# Fitting a nanobody to a Bacillus YolD-like protein

This site on a YolD-like family protein from Bacillus poses a mixed chemical problem. Greasy side chains such as isoleucine, methionine and phenylalanine lie beside charged glutamate, arginine and lysine. A binder must cover the first group without burying the second unpartnered. Every structure and outcome here is a computational estimate, not a measurement.

Target sequence: MYDSSHKIRGILEDLNKLPKPIVTEDMREQLERSLIYSMQTKEEIDISYYRDGHISNMYINVLHIEPMTKTVYCTDAFGLNTEFKFDELVNIAD

Starting nanobody: EVQLVESGGGLVQAGGSLRLSCAASGSTSNILIMGWYRQAPGKQRVVVASITNGGSTYYSNSVKGRFTISRDNAKNTVYLQMNSLKPEDTAVYYCWLLKLGGDTYWGQGTQVTVSS

Computed backbone of the complex, before any changes:
Amino acid sequence: MYDSSHKIRGILEDLNKLPKPIVTEDMREQLERSLIYSMQTKEEIDISYYRDGHISNMYINVLHIEPMTKTVYCTDAFGLNTEFKFDELVNIAD
Amino acid sequence: EVQLVESGGGLVQAGGSLRLSCAASGSTSNILIMGWYRQAPGKQRVVVASITNGGSTYYSNSVKGRFTISRDNAKNTVYLQMNSLKPEDTAVYYCWLLKLGGDTYWGQGTQVTVSS
């Protein structure tokens, strides 16, 4: 069964997608220092991530970095568990 | 390049203690995190504990209160004090570190066997 409204919405969402930003070595190192800072201080940090063609921001507290799966385990501003892959994390220059 | 050498594994009775050590050598500047993983027979490798260069620790729930991780930054060495060992702690224990820039390094593992 097809649904033409869902097909049209899918096409419009594809047209609005951005390519994944390039993350330089310096930007990656800055991100890593911020993740460690959050782990050490238990303070929230503002991160940017690329997911499904969009760049979004979130405040997180970093709990643990899992190197085998390249995953950052954290909590959001409400204390709910969330996670990000390293390659989802980006830094956008102003 | 970094080499990691674990030591301190062995056979111990349930309720006993072991202390693991892991020394890093080679290009050891900017080590951000050191830690321990374990892999029990038939299971995936999972986190046990980690410690940042500033001394902040993380423990899995299964070892919290029984295991203590510590770090000597001058020697680039991480330790895992394992108390109140249970048969469920039987695994190969791997040392691990993360350097600034995202590079990760793993040791070859040391066997810990806890008999009942």

Numbering is sequential along each chain, not by an antibody scheme. Each round mutates the baseline, the best binder so far.

## CDR3 and its neighbors

Round 1. Does Leu98Trp leave predicted binding better or worse than the baseline?

Result: Better. Leu98 has no steady contact, whereas tryptophan packs against target Glu32, Ile65 and Phe86. Its broad ring probably fills space that leucine leaves empty. The binder's Gly102 backbone also gains a hydrogen bond to target Lys70, though binder Ile33 leaves target Met39. Trp98 joins the baseline.

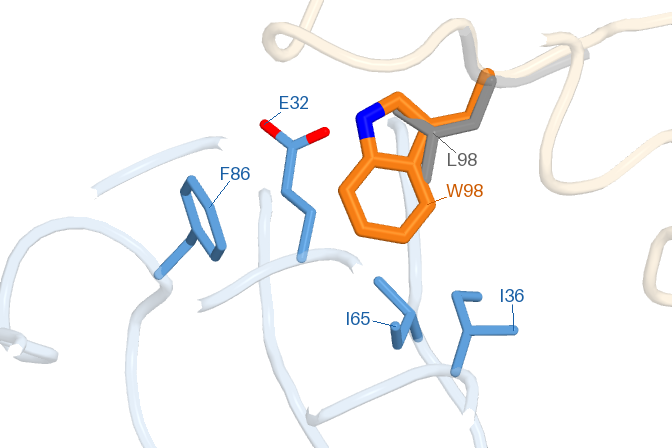
Leu98Trp with target Glu32, Ile36, Ile65 and Phe86; close-ups show the old side chain in gray, the new in orange and target residues in blue. Here and below, any dashes link polar atoms that lie close in one sampled model; the text follows the consensus of the predictions, so the two can differ.

Round 2. Does Leu100Trp do anything to predicted binding?

Result: Yes, it weakens it greatly. Leu100 rests against target Glu29, Glu32 and Arg33, whose charged side chains have nonpolar stems. The tryptophan variant cannot be placed reliably on the target, so excess bulk is only a possible explanation.

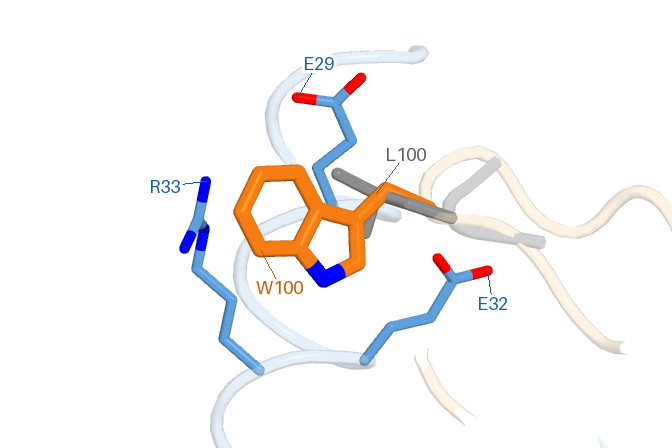
Leu100Trp with target Glu29, Glu32 and Arg33.

Round 3. Does Leu100Phe reduce predicted affinity?

Result: Yes, sharply. Phenylalanine keeps target Glu29 and Arg33 but loses Glu32, and the binder's Gly102 bond to target Lys70 disappears. A rigid ring seems to fit this helix less well than branched leucine.

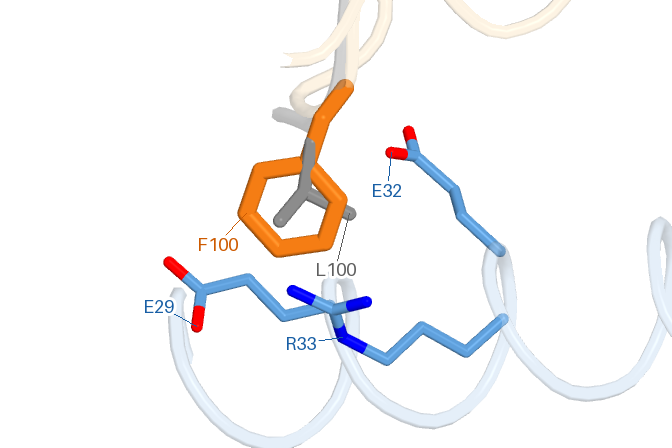
Leu100Phe with target Glu29, Glu32 and Arg33.

Round 4. Is Leu32Pro + Thr52Asn + Gly102Ile a predicted gain or loss?

Result: Seemingly a large loss. In the baseline, Leu32 in CDR1 packs on target Ile36, Thr52 in CDR2 hydrogen-bonds to target Gln40, and the Gly102 backbone bonds to target Glu32 and Lys70. The variant has no trustworthy bound structure, and no single mutation can be blamed.

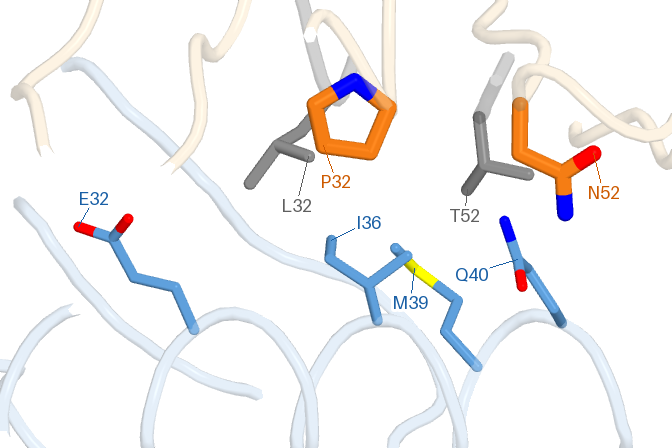
Thr52Asn + Leu32Pro with target Glu32, Ile36, Met39 and Gln40.

Round 5. True or false: Gly102Asn strengthens predicted binding.

Result: False; it is essentially unchanged. Asparagine preserves both backbone bonds, adds a side-chain bond to target Lys70 and touches target Phe86. The cost of stripping water from its amide may offset these additions. Gly102 stays.

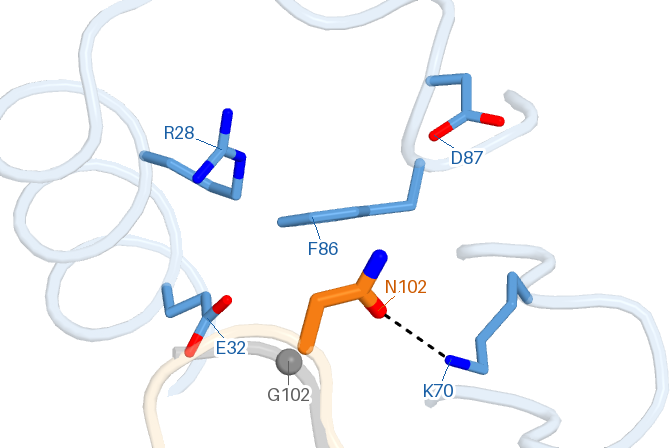
Gly102Asn with target Arg28, Glu32, Lys70, Phe86 and Asp87.

Round 6. Does Ser50Asp + Trp98Leu + Leu100Phe leave predicted binding better or worse?

Result: Far worse, with no dependable binding arrangement. Two of these mutations undo the gain of round 1 and repeat the loss of round 3. They could suffice, so little is learned about placing a charge at position 50 in CDR2, where serine only grazes target His64.

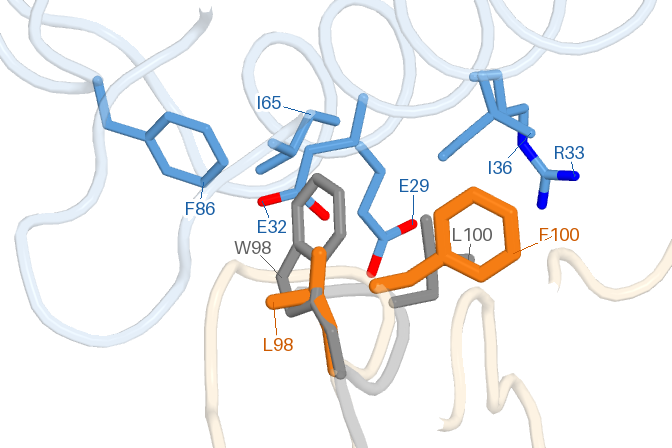
Leu100Phe + Trp98Leu with target Glu29, Glu32, Arg33, Ile36, Ile65 and Phe86.

## Around target Gln40, Pro67 and His64

Round 7. Does Thr52Ser + Asn53Asp + Lys99Ala do anything to predicted binding?

Result: Yes, it weakens it. Ser52 keeps threonine's hydrogen bond to target Gln40 but loses its packing. Asp53 gains a bond to Gln40, while the binder's Gly54 backbone loses one. Position 99 only brushes target Glu32 either way. Poorer fit around Gln40 is plausible, but these mutations are not separated.

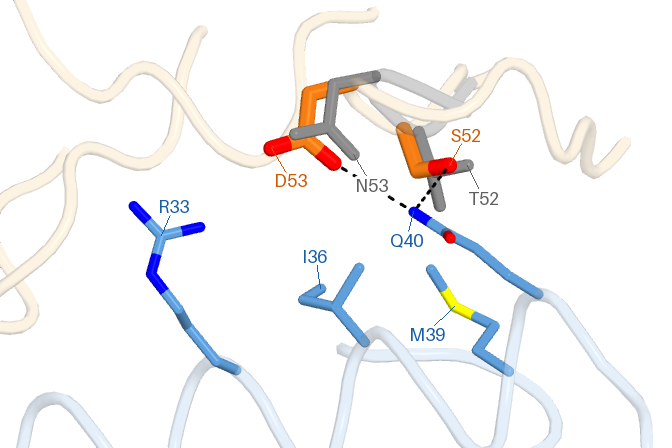
Thr52Ser + Asn53Asp with target Arg33, Ile36, Met39 and Gln40.

Round 8. Does Gly54Leu reduce predicted affinity?

Result: No, it leaves it about as is. Leucine trades glycine's backbone bond to target Gln40 for packing on target Ile36 and Gln40. Binder Thr52 also leaves Gln40 for Ile36. Lost hydrogen bonds and new nonpolar contact apparently balance, and the baseline stands.

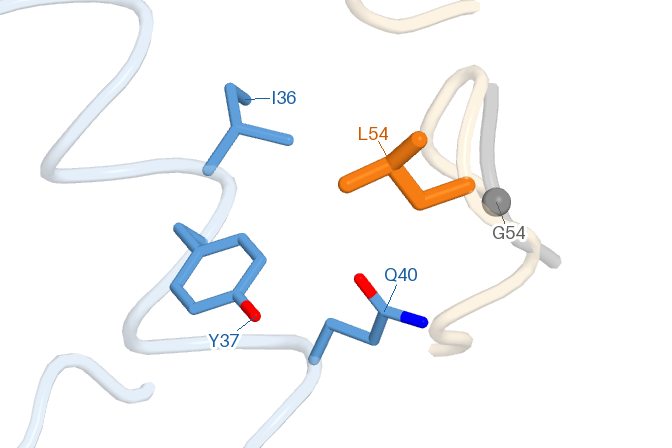
Gly54Leu with target Ile36, Tyr37 and Gln40.

Round 9. Is Thr104Leu a predicted gain or loss?

Result: Seemingly neither. Thr104 in CDR3 skims target Pro67 and Lys70. Leucine settles against Pro67, and binder Val47 picks up target Glu66. Proline's ring suits a nonpolar partner, but the added contact is evidently too little to matter, and threonine remains.

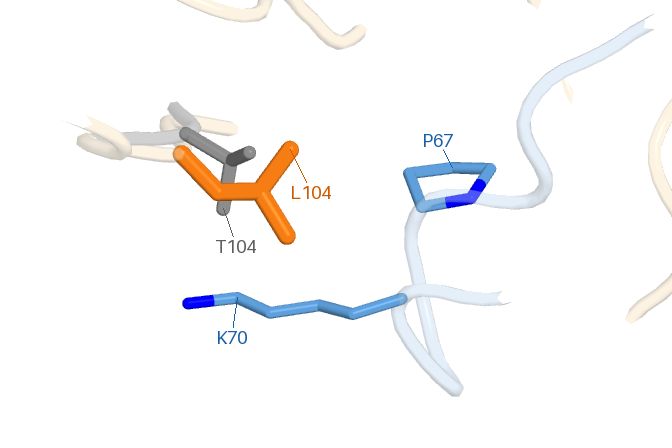
Thr104Leu with target Pro67 and Lys70.

Round 10. True or false: Tyr58Phe strengthens predicted binding.

Result: False; it is essentially unchanged. Both rings pack against target His64, suggesting that the hydroxyl adds little in this baseline. Tyr58 stays in CDR2.

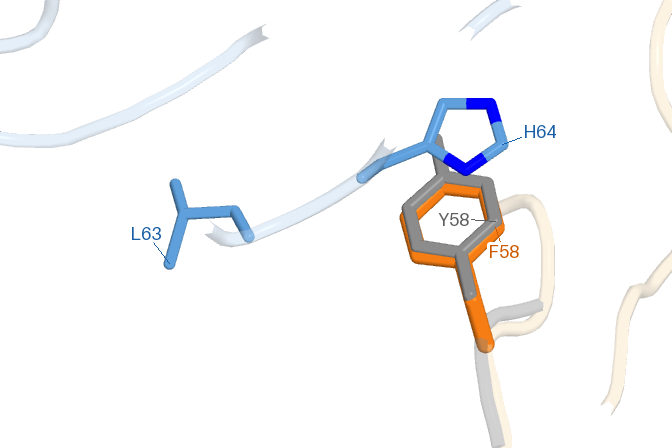
Tyr58Phe with target Leu63 and His64.

## Along the target helix

Round 11. Does Gly101Asp leave predicted binding better or worse?

Result: Far worse. The Gly101 backbone hydrogen-bonds to target Glu32, while the aspartate variant has no reliable bound structure. Repulsion from nearby glutamates or loss of glycine's flexibility could explain this.

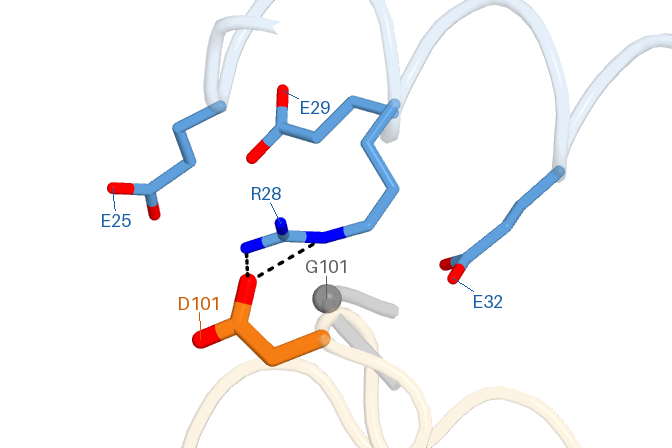
Gly101Asp with target Glu25, Arg28, Glu29 and Glu32.

Round 12. Does Asn53His do anything to predicted binding?

Result: Yes, it weakens it. Both side chains make only glancing contact with target Ile36 and Gln40, so the contacts leave this loss unexplained.

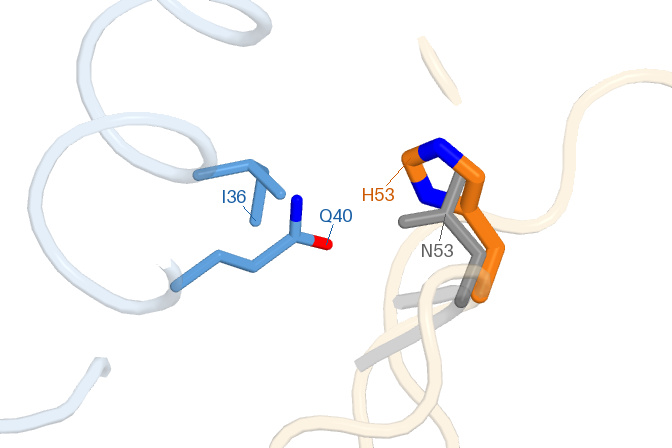
Asn53His with target Ile36 and Gln40.

Round 13. Does Leu100Lys reduce predicted affinity?

Result: Yes. Lysine forms a salt bridge with target Glu29 but gives up leucine's packing on target Glu32 and Arg33. Other contacts shift, including binder Trp98 losing Glu32. An exposed charge pair apparently cannot replace leucine's fit.

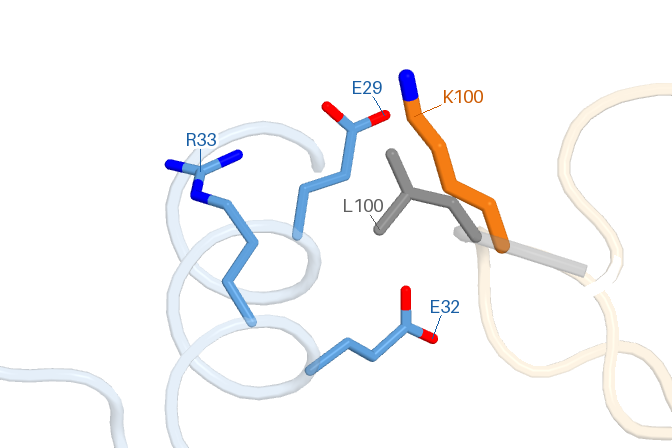
Leu100Lys with target Glu29, Glu32 and Arg33.

## The target strand and the surrounding loops

Round 14. Is Ser50His a predicted gain or loss?

Result: Seemingly a gain. Where serine hardly reaches target His64, histidine packs against it and hydrogen-bonds to the backbone of target Ile65. The binder's framework Tyr37 shifts its own bond from target Glu66 to that backbone, and binder Trp96 gains contact with Ile65. A polar ring probably suits this strand because it can both pack and bond. His50 joins Trp98 in the baseline.

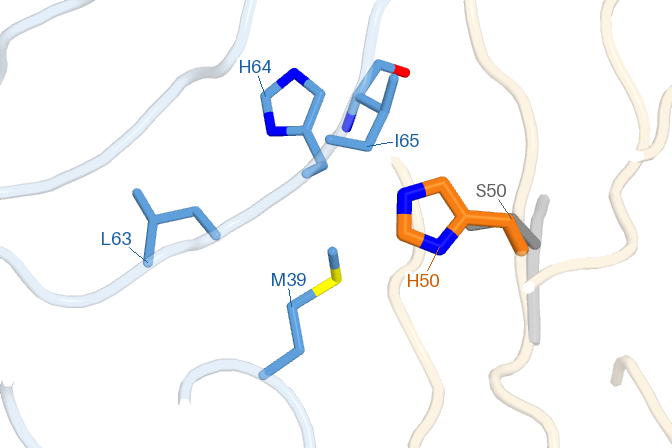
Ser50His with target Met39, Leu63, His64 and Ile65.

Round 15. True or false: Thr57Ile + Tyr58Gly + Gly102Ser strengthens predicted binding.

Result: False; it gets much weaker. Gly58 loses the packing and hydrogen bond that tyrosine now makes with target His64, and binder His50 loses both its strand contacts. Ile57 lacks even threonine's faint touch on target Lys42. Ser102 keeps the backbone bond to target Glu32 and adds a side-chain bond. Removing the ring is a likely cause, though it is not tested alone.

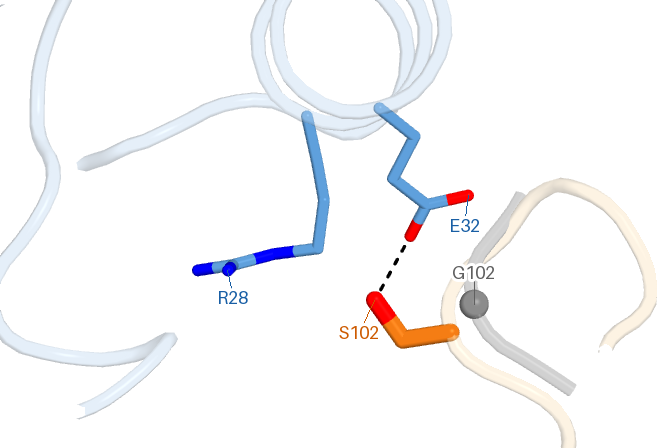
Gly102Ser with target Arg28 and Glu32.

Round 16. Does Asn30Gln + Gly54Leu + Thr104Ile leave predicted binding better or worse?

Result: Better. Gln30 in CDR1 just reaches target Arg33, where asparagine has no steady contact. Leu54 again swaps a backbone bond for packing on target Ile36 and Gln40. Ile104 packs on target Pro67 and Lys70, which threonine does not hold in this baseline, and binder Trp98 gains a hydrogen bond to target Glu32. Gly54Leu alone is neutral in round 8, and the others are never isolated, so the credit belongs to the set. All three are kept.

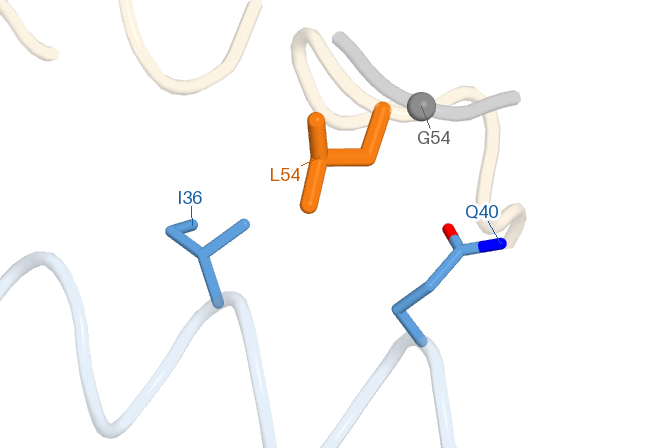
Gly54Leu with target Ile36 and Gln40.

## What the target wants

The best design carries Asn30Gln + Ser50His + Gly54Leu + Leu98Trp + Thr104Ile. It is predicted to bind far better than the start, with a confidently modelled interface.

Final nanobody: EVQLVESGGGLVQAGGSLRLSCAASGSTSQILIMGWYRQAPGKQRVVVAHITNLGSTYYSNSVKGRFTISRDNAKNTVYLQMNSLKPEDTAVYYCWLWKLGGDIYWGQGTQVTVSS

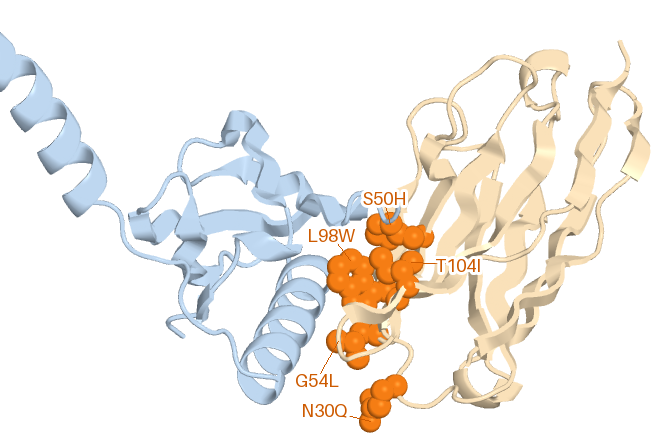
The final complex, with the target in pale blue, the binder in pale orange and side chains that differ from the start as orange spheres.

The predictions favor a large aromatic at binder position 98, reaching target Glu32, Ile65 and Phe86, and a hydrogen-bonding ring at 50, against target His64 and the Ile65 backbone. They favor leucine at 100 and a backbone at 101 and 102 that can bond to target Glu32 and Lys70. Glycine serves at both, and asparagine is tolerated at 102.

Around this core, either tyrosine or phenylalanine at 58 covers target His64. Aliphatic side chains at 32, 33 and 54 cover target Ile36, while Trp96, Ile104 and Trp106 of the binder surround target Pro67.

The predictions disfavor aromatics or lysine at 100, aspartate at 101, histidine at 53 and, less certainly, removing the ring at 58. An extra hydrogen bond or salt bridge does not by itself make a better design, particularly when it displaces close packing.